Interviewer: The binder, a nanobody, covers a mostly helical surface that mixes hydrophobic and charged side chains on a DUF3969 family protein from Bacilli.

The target sequence is MNNKQSLEKIILIKILGIVNALEENLITIEEAEKILFSPYTIELLKTKKVSNEVLDILILGTELEDVLSLIPDKLNDSLSEIKQLSFQLLKQKNKYEIDDKVLR

The starting nanobody is QVQLVESGGGLVQAGGSLRLSCAASGITSRPNTMAWYRQDPGKQRALVARIFLSLATDYDDSVKGRFTISRDNAKNTVHLQMNSLKPEDTAVYYCNALVKLEKRDYWGQGTQVTVSS

Modelled complex:
């Protein structure tokens, strides 16, 4: 497994953790933005050649504040969509040995 | 370079329909929202319809039930199906795309819609 595939797997796992915490009202959208759902993070991951499919999920994450502000009754639908897309991509990742330095 | 190109405007009689299309070219980051705005002479642009990347939609009350916004995320295109047109729908319609990754939005040149009574 190359560094790109391992990085994408880690990002997808982080997305799932953040979405679950948001659904349970354990963190705010502002906290999720500071953790992962920011333009800065997406630009950084583009330089690491993360796939467009993963980047699109992160772009959906940056939209959550706008959904809450403008169409709040759709927030849970947006969270569910992010989760399901993350499951689909994670299912495509092989269950291989992961190099421990991928997390750096 | 990013360009938004509108098409589909024109002259139509009241009760008729038009379909506006907008194609975004040169985009390297997928827009968060795409939208149609209208502008009346001497006024600021006003939102007509907005569609989120999730395909959720937001409409001005005056067009609900008559207009439908849609987008194709693979092609970065947005459409506005305008049914049951009224003379008061006459305006210049602008396509808009918000790209949060670039902290900016993009605008088309506008397309005239004229509804005769």
């Amino acid at each position: 497994m190359n560094n790109k595939q391992s990085l994408e797997k880690i990002i997808l796992i982080k997305i799932l953790g953040i979405v679950n915490a948001l659904e349970e009202n354990l963190i705010t959208i502002e906290e999720a933005e500071k953790i992962l759902f920011s333009p800065y993070t997406i630009e950084l991951l583009k330089t690491k050649k993360v796939s467009n499919e993963v980047l699109d999920i992160l772009i959906l994450g940056t939209e959550l504040e706008d959904v809450l502000s403008l169409i709040p009754d759709k927030l849970n639908d947006s969270l569910s969509e992010i989760k399901q897309l993350s499951f689909q991509l994670l299912k495509q990742k092989n269950k291989y040995e992961i190099d421990d330095k991928v997390l750096r | 370079q990013v360009q938004l190109v509108e098409s589909g405007g024109g002259l139509v009689q009241a009760g008729g329909s038009l379909r506006l299309s907008c194609a975004a070219s040169g985009i390297t980051s997928r827009p968060n929202t795409m939208a149609w705005y209208r502008q009346d002479p001497g006024k600021q642009r006003a939102l007509v319809a907005r569609i989120f990347l999730s395909l959720a939609t937001d409409y001005d009350d005056s067009v609900k039930g008559r207009f439908t916004i849609s987008r194709d995320n693979a092609k970065n295109t947005v459409h506005l199906q305008m049914n049951s047109l009224k003379p008061e729908d006459t305006a210049v319609y602008y396509c808009n795309a918000l790209v949060k990754l670039e902290k900016r939005d993009y605008w088309g040149q506008g397309t005239q819609v004229t509804v005769s009574s």

With each chain numbered sequentially, how do they meet?

Designer: All structures and outcomes here are model predictions, plausible but untested. The binder's CDR1 loop reaches target K46, D56, I59 and T62. CDR2 covers a stretch from I59 to I71, and CDR3 meets I42, T62 and D66.

Interviewer: What happens with S to N at position 29 and R to K at position 30, in CDR1?

Designer: The pair is predicted to strengthen binding and becomes the working design. N29 keeps serine's hydrogen bond to target K46, while K30 keeps the salt bridge to target D56 with less packing. These contacts don't explain the gain.

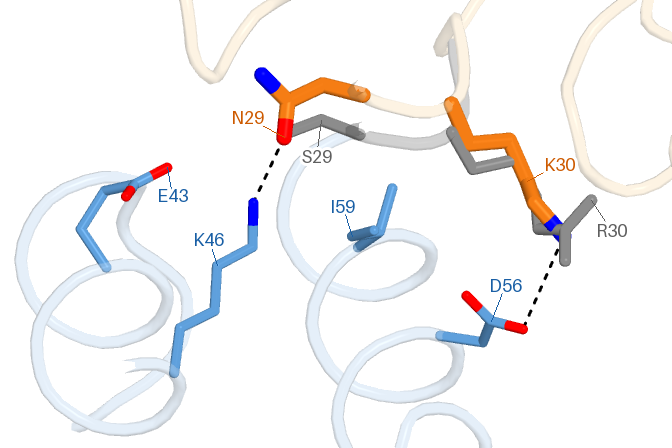
S to N at position 29 and R to K at position 30 near target K46 and D56, with old side chains gray, new ones orange and target residues blue. Dashes in these pictures mark polar contacts in a single prediction; only those that persist from model to model count as bonds in the text.

Interviewer: And K to R at position 30, with A to M at position 56 in CDR2?

Designer: That underperforms in silico, so the working design stays. Arginine regains packing on target D56. Where alanine only grazed target I71 and K74, methionine presses on both, plus V67 and S78. But binder S54 loses a hydrogen bond to target E63, perhaps because the added bulk shifts the loop.

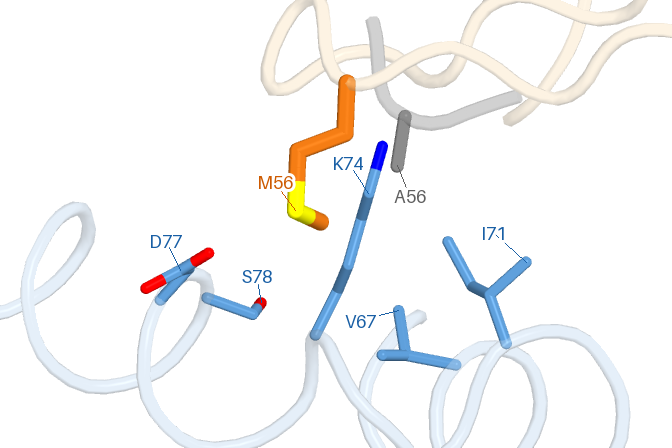
A to M at position 56, with target V67, I71, K74 and S78.

Interviewer: What about N to W at position 32 and S to K at position 54?

Designer: They are expected to hurt badly, and neither is kept. The small polar originals hydrogen-bond to target T62 and E63, respectively. With these larger replacements the binder has no reliable placement, possibly for lack of room.

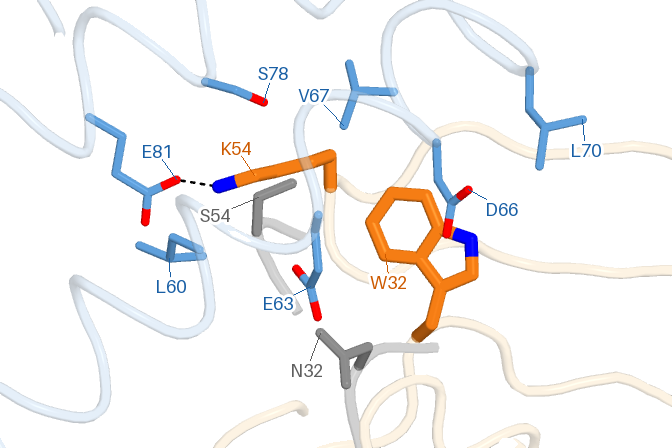
N to W at position 32 and S to K at position 54, with target L60, E63 and D66.

Interviewer: How about N to K at position 29 and L to I at position 53?

Designer: This variant is predicted to weaken binding sharply and is dropped. N29 bonded to target K46, and L53 lay against target I59 and L60, but now the docking is uncertain. Lysine may repel K46, or isoleucine's branching near the backbone may fit poorly.

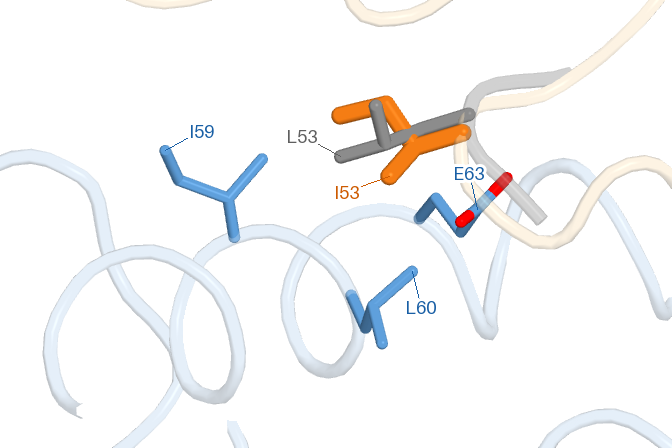
L to I at position 53, with target I59, L60 and E63.

Interviewer: Suppose L to I at position 53 comes with L to I at position 101, in CDR3?

Designer: That underperforms heavily in silico and is discarded. I53 retains leucine's contacts, including the backbone hydrogen bond to target E63. I101 still touches target P39 and I42 but trades I59 for E43. Such modest shifts don't account for so large a loss.

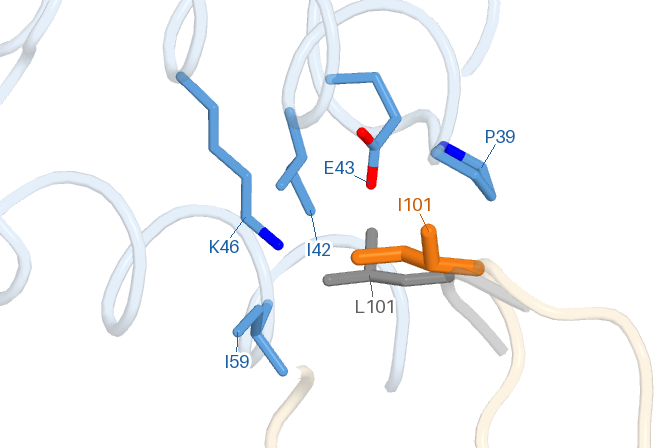
L to I at position 101, with target P39, I42, E43 and I59.

Interviewer: And N to Y at position 29, with D to E at position 58?

Designer: Together they are predicted to diminish binding greatly, so both go. Tyrosine swaps the hydrogen bond to target K46 for one to E43, and leans on E43, K46 and I59. The longer E58 loses aspartate's contact with target I71 and finds no lasting partner. Either change could be responsible.

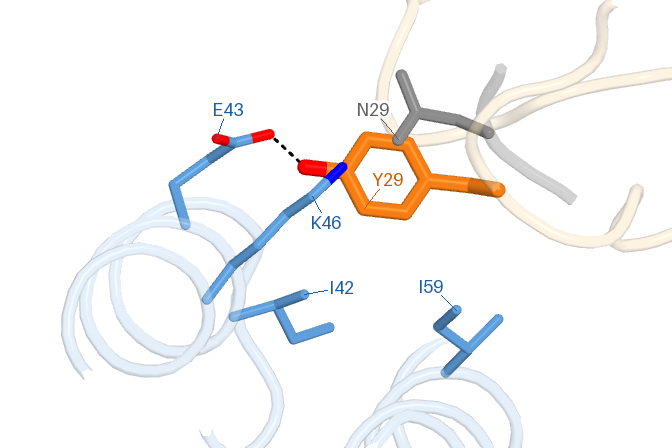
N to Y at position 29, with target E43, K46 and I59.

Interviewer: What comes of K to E at position 100 and L to I at position 101?

Designer: A large weakening of binding is predicted, and the working design stands. K100 made a salt bridge with target D66 and a hydrogen bond to the T62 backbone. Glutamate loses both and puts negative charge beside D66, a likely repulsion. I101 also gives up target I59.

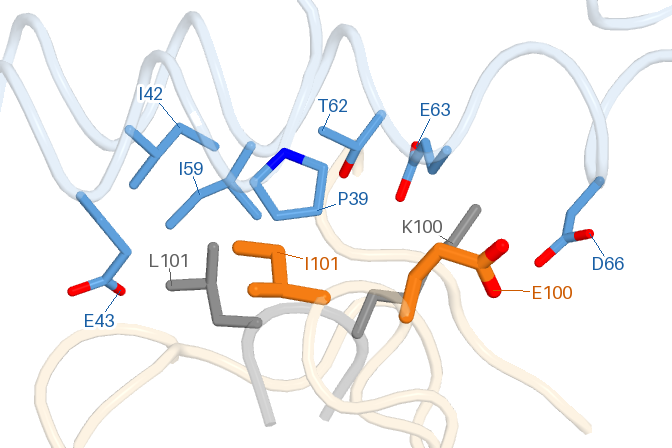
K to E at position 100 and L to I at position 101, with target I42, T62 and D66.

Interviewer: How do L to M at position 53 and L to V at position 101 fare?

Designer: They are predicted to boost binding, and both enter the working design. Flexible, unbranched methionine keeps leucine's contacts and also reaches target D56. The smaller valine holds target I42, exchanging P39 and I59 for E43. Binder N32 gains a hydrogen bond to the target's I59 backbone, suggesting that the pair lets the loops settle better.

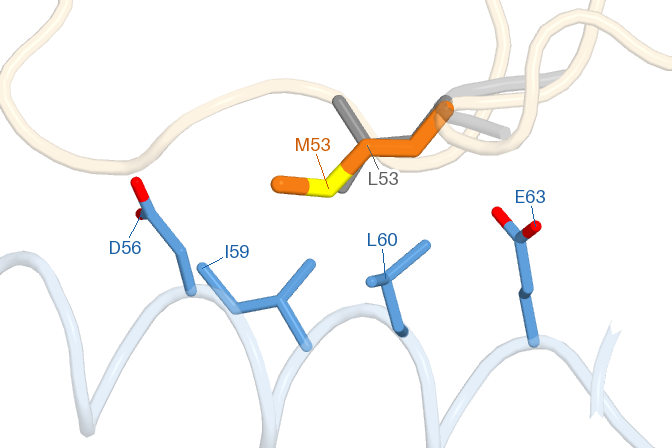
L to M at position 53, with target D56, I59, L60 and E63.

Interviewer: What about N to F at position 32 and V to F at position 101?

Designer: These are expected to hurt severely and are left out. N32 bonded to target I59 and T62, and V101 touched I42 and E43; now no convincing complex forms. Phenylalanine cannot replace those hydrogen bonds, and either ring may crowd the surface.

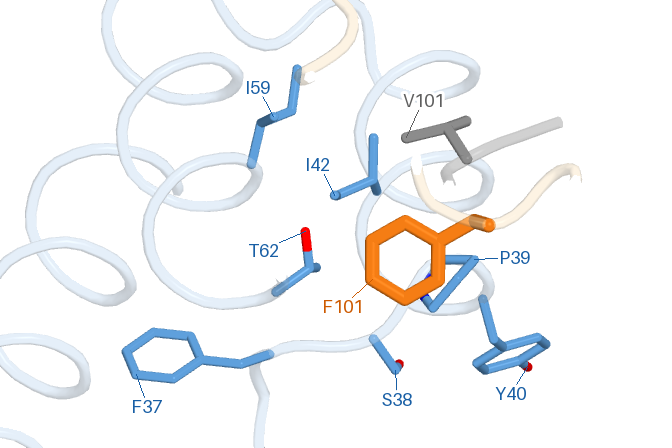
V to F at position 101, overlaid on the earlier design's pose, with target P39, I42 and I59.

Interviewer: And K to P at position 30, with A to S at position 56?

Designer: This variant outperforms in silico and becomes the working design. Proline abandons the salt bridge with target D56 and rests on I59, while serine touches target K74 as alanine did. Binder N32, R50 and V101 gain packing on target E63, L70 and I59, respectively. Proline may stiffen CDR1 in a useful shape, though the credit belongs to the pair.

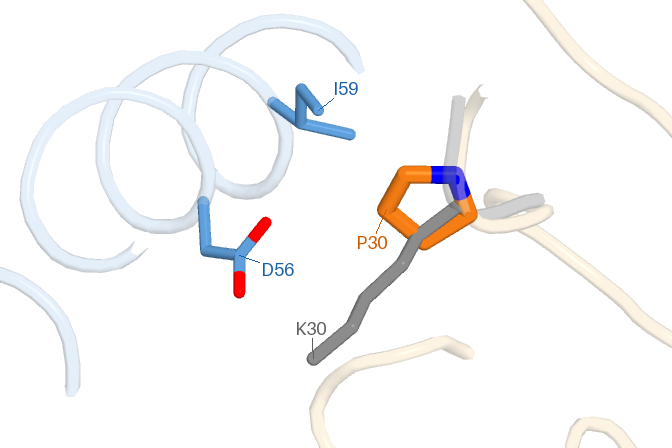
K to P at position 30, with target D56 and I59.

Interviewer: What follows from N to M at position 32 and R to Q at position 50?

Designer: Binding is predicted to weaken drastically, so neither stays. No dependable binding arrangement emerges. Methionine cannot reproduce asparagine's hydrogen bonds to target I59 and T62, and glutamine may be too short to reach target L70 as arginine did.

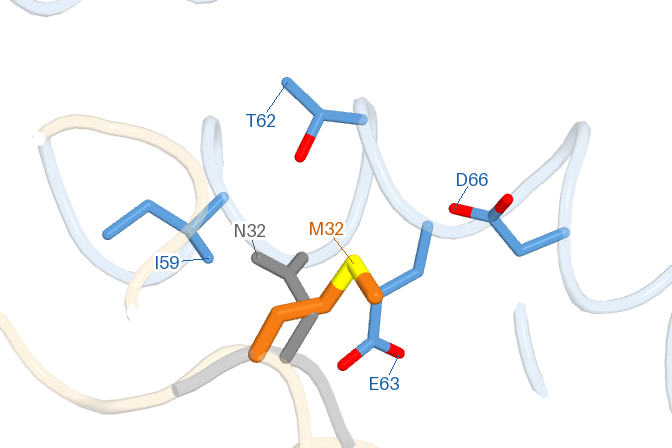
N to M at position 32, with target I59, T62 and E63.

Interviewer: How about P to R at position 30 and S to A at position 54?

Designer: Predicted binding is about the same, and the working design is retained. Arginine trades target I59 for the D56 salt bridge. Alanine loses the side-chain hydrogen bond to target E63 but keeps the backbone one and touches S78 and E81. Binder R50, K100 and K103 shed some packing, so gains and losses may cancel.

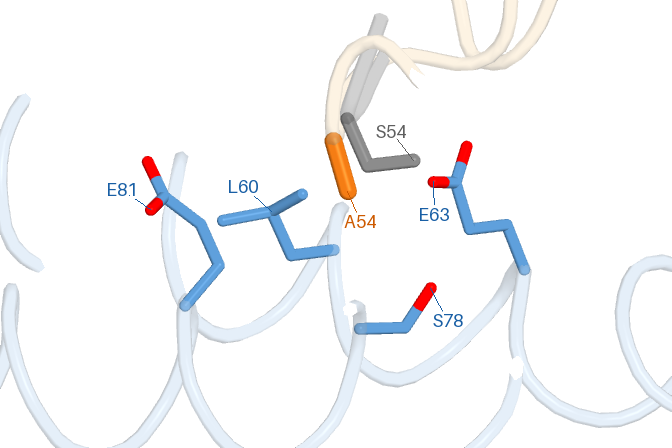
S to A at position 54, with target E63, S78 and E81.

Interviewer: And S to N at position 54, with K to R at position 103?

Designer: The pair is expected to hurt and is set aside. Arginine touches target P39 just as lysine did. Asparagine keeps only the backbone bond to target E63, and binder N32 stops packing there. Since the alanine variant tolerated losing the same hydrogen bond, asparagine's size may matter more.

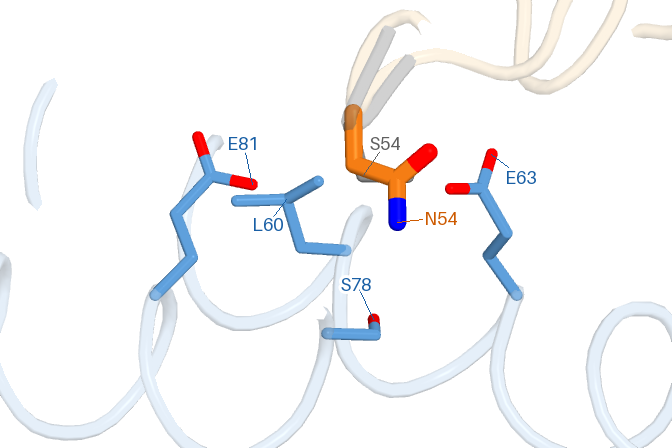
S to N at position 54, with target L60, E63, S78 and E81.

Interviewer: What about N to G at position 32 and S to L at position 56?

Designer: They underperform by a wide margin in silico and are not adopted. Glycine loses asparagine's hydrogen bonds and merely brushes target I59 and E63. Leucine adds target V67 and I71 to K74, yet binder S54 loses both bonds to E63 and F52 leaves target L70. As with methionine, bulk at position 56 may displace CDR2.

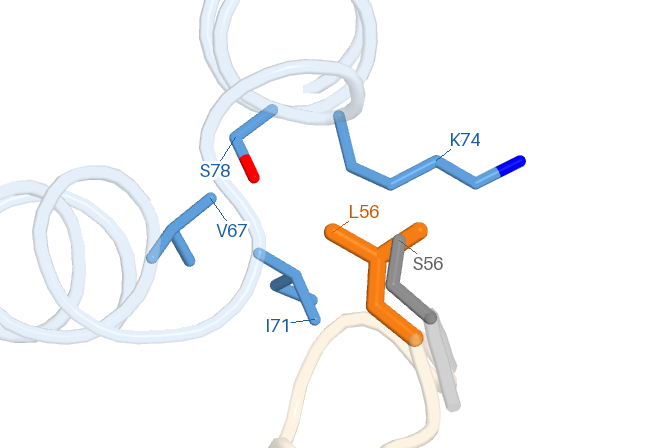
S to L at position 56, with target V67, I71 and K74.

Interviewer: What do F to A at position 52 and S to R at position 54 do?

Designer: They are predicted to diminish binding steeply, and the working design holds. The binder finds no trustworthy position. Alanine removes the ring spanning target E63, D66, V67, L70 and I71, and arginine may be too large for serine's place beside E63.

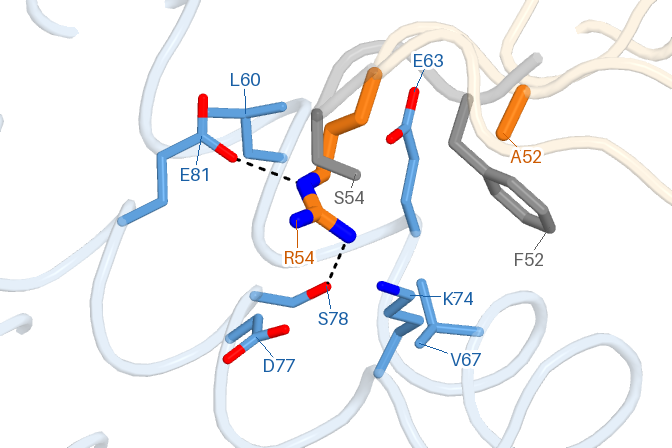
F to A at position 52 and S to R at position 54, with target E63 and V67.

Interviewer: And F to P at position 52, with L to D at position 98?

Designer: This variant is expected to hurt greatly and is rejected. Its docking is unresolved. Proline lacks phenylalanine's broad face and may distort CDR2, while aspartate could be repelled by target D66, which leucine only skimmed.

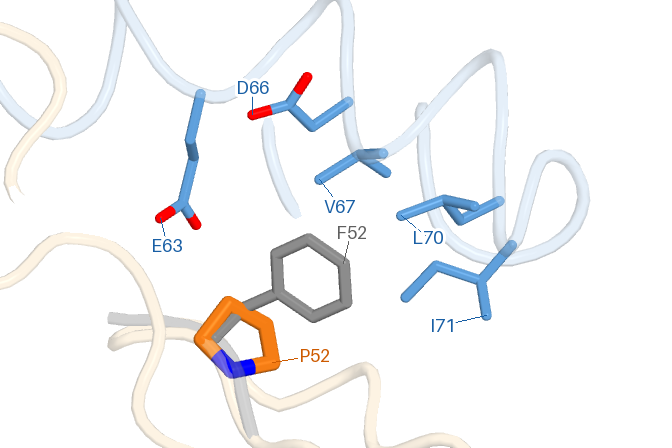
F to P at position 52, overlaid on the earlier design's pose, with target D66, V67, L70 and I71.

Interviewer: Which design comes out best overall?

Designer: The one carrying the mutations to N29, P30, M53, S56 and V101. It far outperforms the start in silico, with a confidently predicted interface.

Its sequence is QVQLVESGGGLVQAGGSLRLSCAASGITNPPNTMAWYRQDPGKQRALVARIFMSLSTDYDDSVKGRFTISRDNAKNTVHLQMNSLKPEDTAVYYCNALVKVEKRDYWGQGTQVTVSS

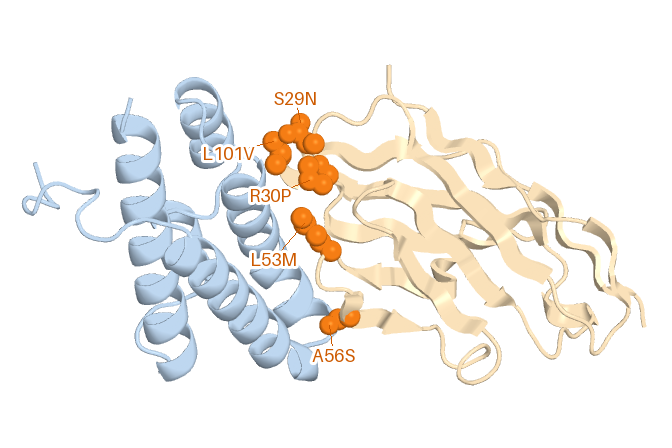
The final complex, with the target pale blue, the binder pale orange and side chains that differ from the start as orange spheres.

Interviewer: So what does this target want from a binder?

Designer: The predictions favor an aromatic F52 over target V67, L70 and I71, and a positive K100 beside target D66. They favor N32 hydrogen-bonding to target T62 and the I59 backbone, and a small residue at position 54 whose backbone bonds to target E63. Flexible M53 and compact P30 and V101 surround target I59, while polar N29 meets K46. A salt bridge to target D56 appears optional.

Because mutations come in pairs, individual blame is uncertain. Still, the predictions argue against replacing N32 or F52, enlarging positions 54 or 56, using isoleucine at 53 or 101, and placing negative charge near target D66. Extra contacts seem a poor bargain when they disturb the hydrogen bonds to target E63.